A surface that mixes acids, bases and exposed rings poses a problem of matching: a binder must cover the nonpolar groups without stranding a charge away from water or a partner. This largely helical site on a bacterial acylphosphatase is such a surface, and the binder is a nanobody of 114 residues.

Target sequence: MTERQRRYFLVAGRVQGVGFRYFTRATACELGLGGFVRNRPDGLVEIEVEGEVVAMGEFEKAVRKGPPGARVETFTTEPRPLAASSPREFTIAV

Starting nanobody: QVQLVESGGGLVQAEGSLRLSCLVSGDVSSIYGMGWYRQAPGKQREFVARIIAGGFIFYADSVRGRFTISKDNSKKTLYLQMGSLQPEDTAVYYCRLRDRRLYWGQGTQVTVSS

Here is the predicted structure of the unmutated complex.
């Protein structure tokens, strides 16, 4: 349970203006994960998240479902190198 | 200094119901989330249900529709109402709280007989 990973997610659908970023941060904080979530100008939401692999799996399941009012239509993911310093917080970036 | 004490476990027949309680005591600041996990003999501890900041509620697929998580902030208590119990629900159930740090209770045994 000590293995760590970092992943990038790109989320499309009805995902902006529906509380998606707040939901994502709340989920990451509860799971002890670090990184960020950001609205893109093209209507997509992008997420970069890092932590223990079990918590990362729970995070992905939650985000694929999204909060009430969101509709996740497309969800892509790719691995990323671990950050030089493990992030201590999860933020909503601009 | 946060302590979690589960109660309400026991032996119940299949299709029966139980209500678990988790009393939170100690100096709690900003709670990120609270939930229930369970561990059957020989298996990994698995997620059951959680309430996180903002009031979002999640259930594992295996319990959705049968279990209900709730909390009573005035009593500092988290609940799990378990219905339509099956032998596969037999496990030790643990309360979990994250408040910058992660806290676990000691667990309460739930045994469902056929």
């Amino acid at each position: 349970m000590t293995e760590r990973q970092r992943r990038y997610f790109l989320v499309a659908g009805r995902v902006q203006g529906v509380g998606f970023r707040y939901f994502t941060r709340a989920t990451a904080c509860e799971l002890g994960l670090g990184g960020f979530v950001r609205n893109r100008p093209d209507g997509l939401v992008e997420i970069e998240v890092e932590g223990e692999v079990v918590a990362m799996g729970e995070f992905e399941k939650a985000v694929r479902k999204g909060p009430p009012g969101a509709r996740v239509e497309t969800f892509t993911t790719e691995p990323r190198p671990l950050a030089a310093s493990s992030p201590r917080e999860f933020t909503i970036a601009v | 200094q946060v302590q979690l004490v589960e109660s309400g476990g026991g032996l119940v027949q299949a299709e029966g119901s139980l209500r678990l309680s988790c009393l939170v005591s100690g100096d709690v600041s900003s709670i990120y989330g609270m939930g229930w996990y369970r561990q059957a003999p020989g298996k990994q501890r698995e997620f059951v249900a959680r309430i996180i900041a903002g009031g979002f509620i999640f259930y594992a697929d295996s319990v959705r529709g049968r279990f209900t998580i709730s909390k009573d902030n005035s009593k500092k208590t988290l609940y799990l109402q378990m219905g339509s119990l099956q032998p596969e629900d037999t496990a030790v159930y643990y309360c979990r709280l994250r408040d910058r740090r992660l806290y676990w209770g000691q667990g309460t045994q739930v045994t469902v007989s056929s």

All structures and binding outcomes here are computed, not measured. Numbering runs sequentially along each chain and follows no antibody convention. Each trial makes one or more substitutions in the template, meaning the best design so far.

R96K is a predicted gain for binding. In the nanobody's CDR3 loop, R96 forms a salt bridge with target E30. Lysine keeps that bridge and adds a hydrogen bond to the E30 backbone, so its compact charged tip may fit here better than arginine's broad guanidinium group. K96 enters the template.

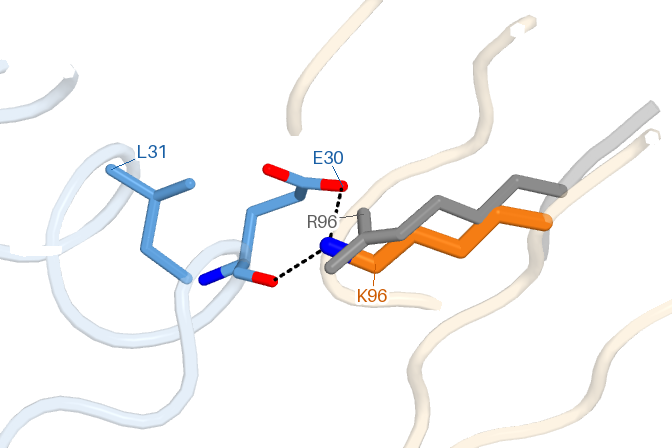
R96K beside target E30 and L31, with the old side chain in gray, the new one in orange and target residues in blue. In every panel, a dashed line is a polar contact in that particular model; some don't hold up in repeat predictions, and the text doesn't count them.

For F56I+K96A, the prediction is a large setback. In CDR2, F56 rests against target Y22, F23 and P68, while the nanobody's K96 holds target E30. The variant gives up both a ring and a positive charge, and cannot be placed reliably on the target. The two effects cannot be separated, and the template stands.

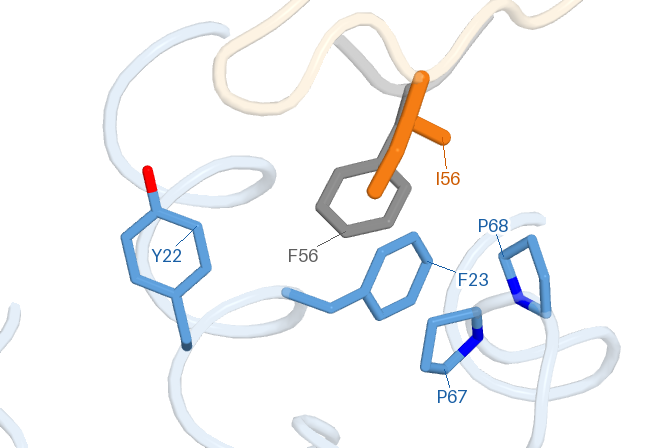
F56I overlaid on the template's pose, with target Y22, F23, P67 and P68.

Probably, F56Y+R98A leaves the nanobody binding much less tightly. R98, in CDR3, lies against target E30 and hydrogen-bonds to its backbone. Alanine removes that side-chain donor, while tyrosine adds a hydroxyl to the ring at binder position 56. No dependable complex emerges to show which matters more, and neither is kept.

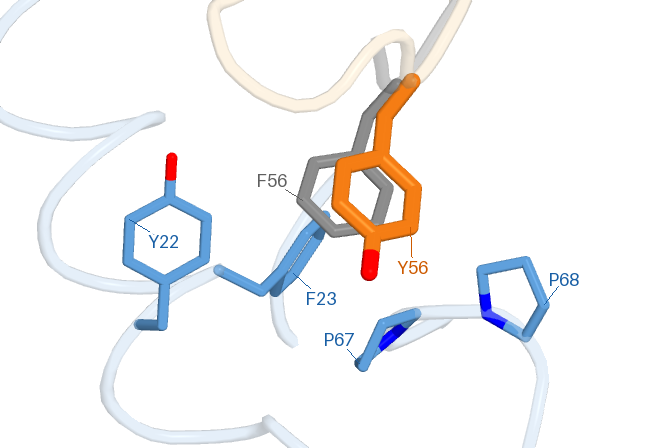
F56Y overlaid on the template's pose, near target Y22, F23, P67 and P68.

A53E is predicted to enhance binding. The CDR2 alanine only grazes target Y22 and A26, whereas glutamate reaches target R25 and forms a salt bridge. Giving a nearly idle position a complementary charge plausibly explains the gain, and E53 is carried forward.

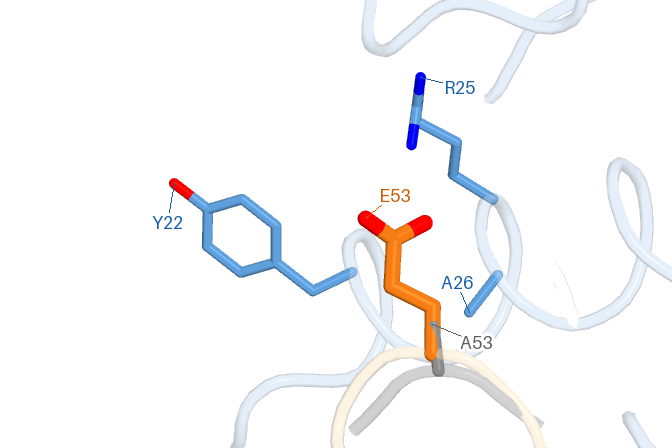
A53E with target Y22, R25 and A26.

R50Y+F56H is a large loss for modelled binding. R50, in CDR2, bridges two target acids, E30 and E58, and binder F56 meets target F23, P67 and P68. Tyrosine removes the charge and histidine makes the ring smaller and more polar. Either could explain why the variant finds no convincing position, and the pair is dropped.

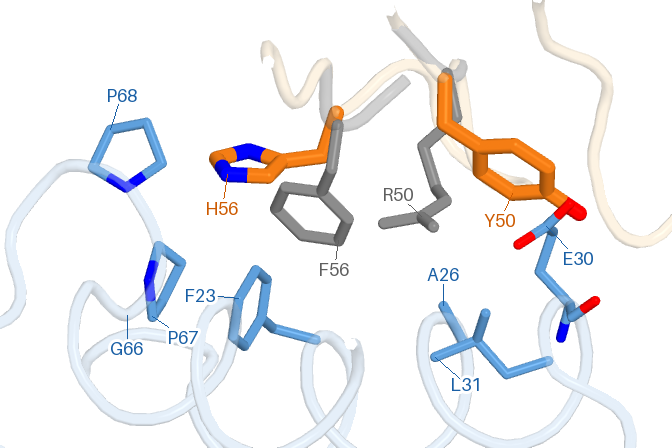
R50Y+F56H overlaid on the template's pose, with target residues including F23, E30, P67 and P68.

The computed verdict on I52L+G54E is a neutral change. In CDR2, leucine covers the same target residues as isoleucine: A26, T27 and E30. Glutamate settles against target Y22 and A26, where glycine has no lasting contact, but gains no salt bridge. The added contact brings no evident net benefit, so the template is unchanged.

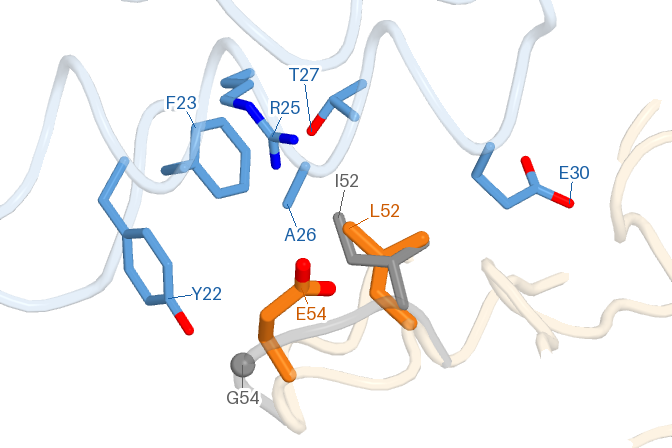
I52L+G54E with target Y22, F23, R25, A26, T27 and E30.

F58D is expected to leave the nanobody binding more tightly. The CDR2 phenylalanine touches target F23 and A62. Aspartate trades that packing for a salt bridge with target K65, and the backbone of binder Y59 gains a hydrogen bond to the same lysine. Charge pairing appears to be worth more here than nonpolar cover, and D58 joins the template.

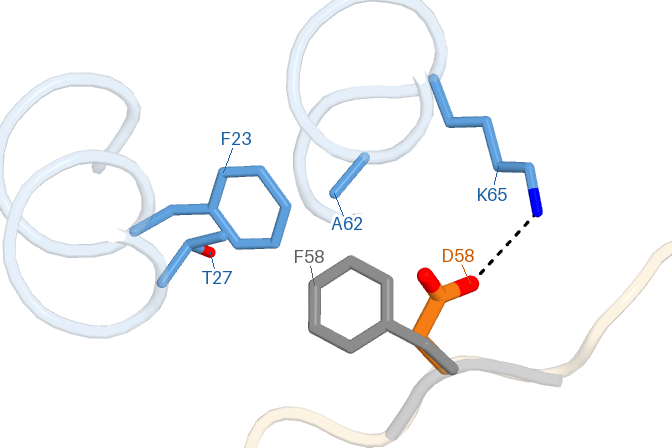
F58D with target F23, T27, A62 and K65.

F56Y alone is predicted to do little to binding. Phenylalanine contacts target Y22, F23, A26 and P67, and tyrosine retains F23 and P67. A six-membered aromatic ring seems to serve with or without a hydroxyl, which points to R98A as the likelier cause of the earlier F56Y+R98A loss, although the template has changed since. F56 stays.

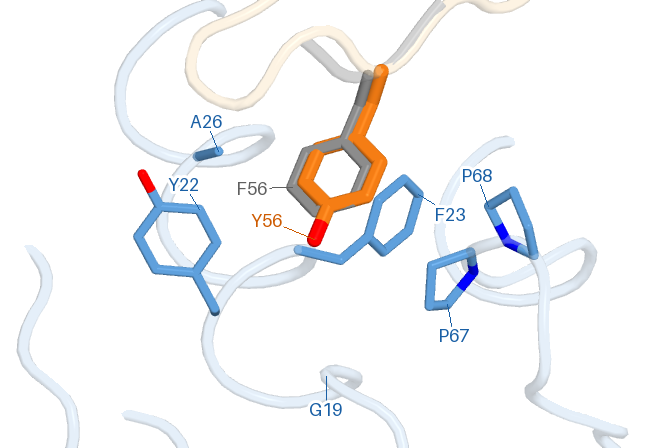
F56Y with target G19, Y22, F23, A26, P67 and P68.

R50Y by itself is a heavy loss for predicted binding. Neutral tyrosine cannot replace arginine's salt bridges to target E30 and E58, and the nanobody's placement becomes uncertain. The likely difficulty is covering two carboxylates without a countercharge between them. The template keeps R50.

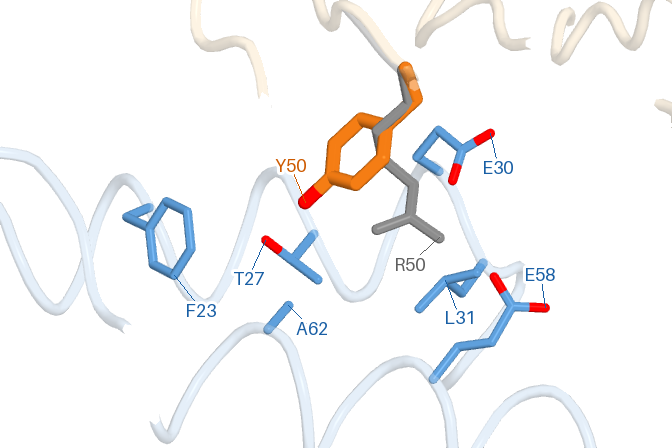
R50Y overlaid on the template's pose, with target residues including E30 and E58.

R98H comes out as a major computed setback. Arginine hydrogen-bonds to the backbone of target E30 and L31; histidine bonds to that of C29 and E30, and still lies against E30. The backbone of binder G33 gains a hydrogen bond to target E30, but binder R50 loses its salt bridge to that residue. The shorter, mostly neutral side chain may therefore unsettle charge pairing beyond its own position. R98 is retained.

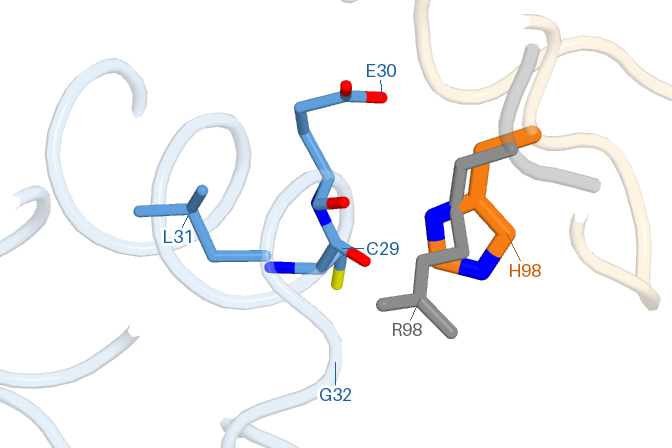
R98H with target C29, E30, L31 and G32.

Y32K+G54L leaves the nanobody with tighter predicted binding. In CDR1, tyrosine touches target C29 and E30, and lysine keeps only C29. In CDR2, leucine adds a contact with target Y22 that glycine lacks. Nonpolar cover for that ring may help, as may another positive charge near the target's acids, but neither substitution is tested alone. Both enter the template.

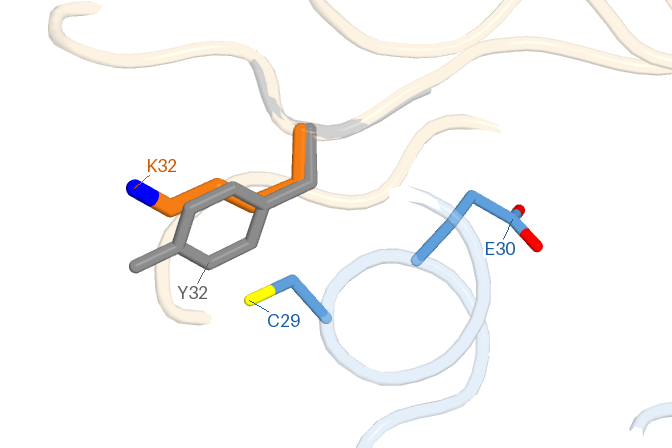
Y32K with target C29 and E30.

F56M+R98S is predicted to reduce binding sharply. Flexible methionine replaces the ring that meets target Y22, F23 and P67, and serine is probably too short to reach the target E30 backbone as arginine does. With no trustworthy arrangement of the complex, the loss cannot be apportioned. The template stands.

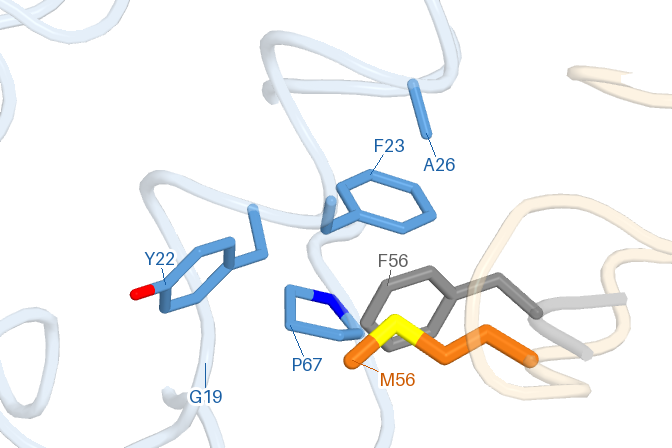
F56M with target G19, Y22, F23, A26 and P67.

F56I+R98Y is a severe loss for modelled binding. The nanobody gives up its ring against target Y22, F23 and P67, along with an arginine at target E30. Tyrosine offers bulk and a hydrogen-bond donor but no positive charge. The new contacts are too uncertain to interpret, and neither substitution is adopted.

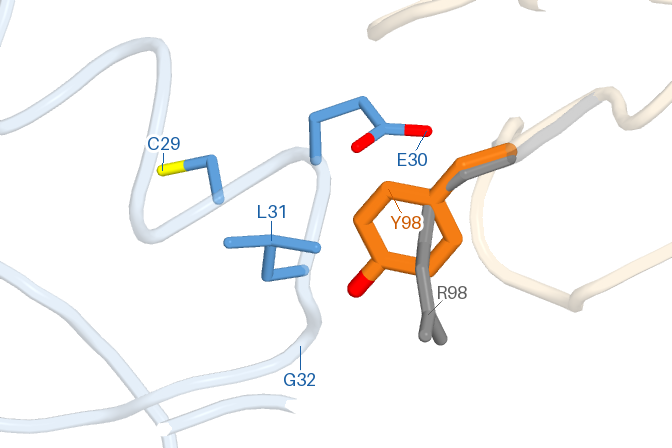
R98Y overlaid on the template's pose, beside target C29, E30, L31 and G32.

For R50V, the forecast is a large setback. Valine has neither the reach nor the charge to bridge target E30 and E58, and no reliable binding geometry is found. Since a small aliphatic residue fares badly here just as a large aromatic one does, the missing charge is a likelier cause than crowding. R50 stays.

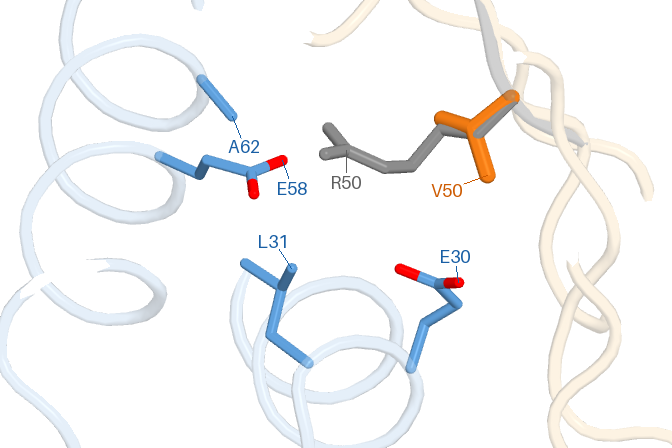
R50V overlaid on the template's pose, with target E30, L31, E58 and A62.

R50Y, tried again with K32 and L54 present, is expected to leave the nanobody binding far less tightly. Without the arginine that pairs with target E30 and E58, the complex is again poorly defined. The intervening substitutions apparently cannot compensate, and the template is unchanged.

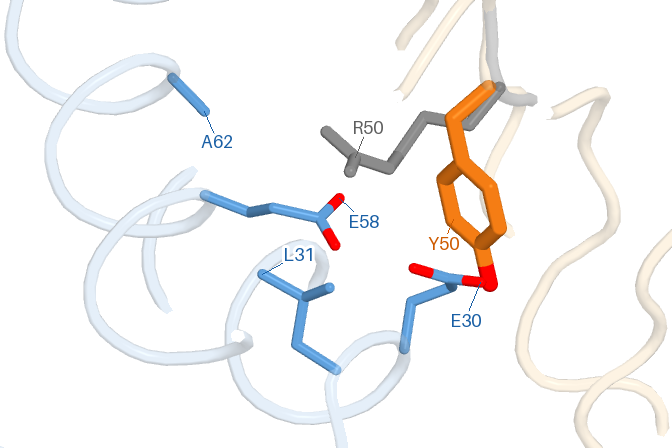
R50Y overlaid on the template's pose, with target E30, L31, E58 and A62.

F56I alone is predicted to reduce binding greatly. Of phenylalanine's target partners, Y22, F23 and P67, isoleucine keeps only F23. Given that tyrosine is tolerated, this patch seems to need a broad, flat ring that extends to the proline, and hydrophobicity alone does not suffice. F56 is retained.

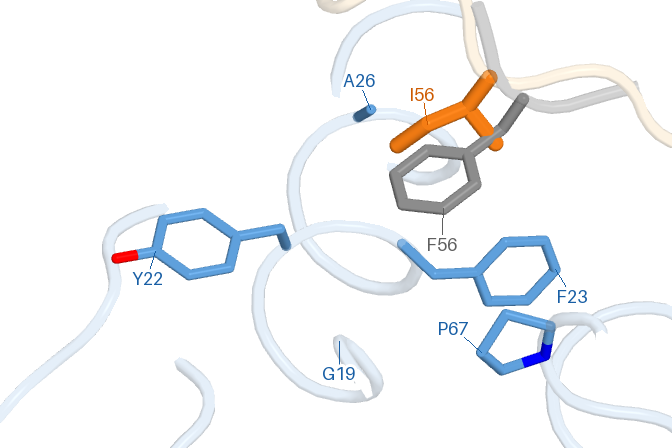
F56I with target G19, Y22, F23, A26 and P67.

K32R+F56I is a large loss for computed binding. Arginine touches target C29 just as lysine does, while isoleucine again keeps target F23 and loses Y22 and P67. F56I alone is enough to produce such a loss, and K32R offers no apparent rescue. Neither is kept.

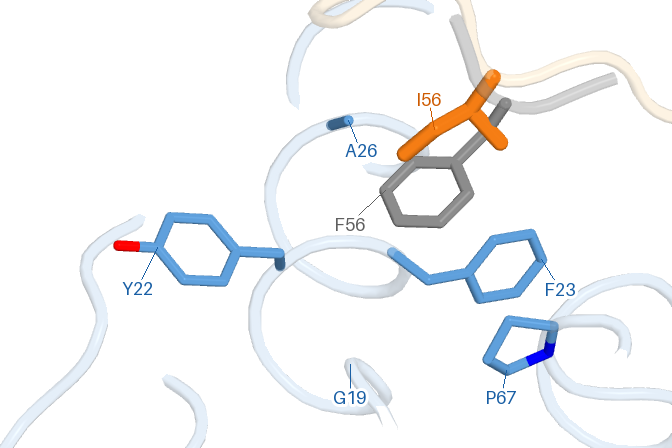
F56I, from the paired substitution, with target G19, Y22, F23, A26 and P67.

The best design overall carries Y32K+A53E+G54L+F58D+R96K. It is predicted to bind far better than the starting nanobody, and its interface is modelled with confidence.

Final nanobody: QVQLVESGGGLVQAEGSLRLSCLVSGDVSSIKGMGWYRQAPGKQREFVARIIELGFIDYADSVRGRFTISKDNSKKTLYLQMGSLQPEDTAVYYCKLRDRRLYWGQGTQVTVSS

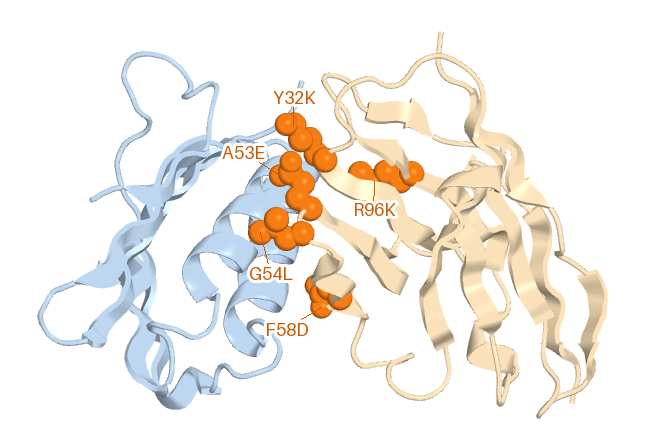
The final complex, with the target in pale blue, the binder in pale orange and side chains that differ from the start as orange spheres.

The predictions favor a binder that meets the target's acids with positive charge: arginine at position 50 spanning target E30 and E58, arginine at 98 against the E30 backbone, and lysine in preference to arginine at 96. They also favor phenylalanine or tyrosine at binder position 56, against target F23 and P67. Binder Y37, never varied, adds a hydrogen bond to target E58, and either isoleucine or leucine appears to serve at binder position 52.

Around this core, the target's bases are best met by acids, with glutamate at binder position 53 for R25 and aspartate at 58 for K65, which also pairs with binder D61 in the final model. Binder K32 and L54 are favored as a pair. The substitutions to avoid, by these predictions, are those that remove the charge at position 50, replace the arginine at 98, or trade the ring at 56 for a branched aliphatic side chain.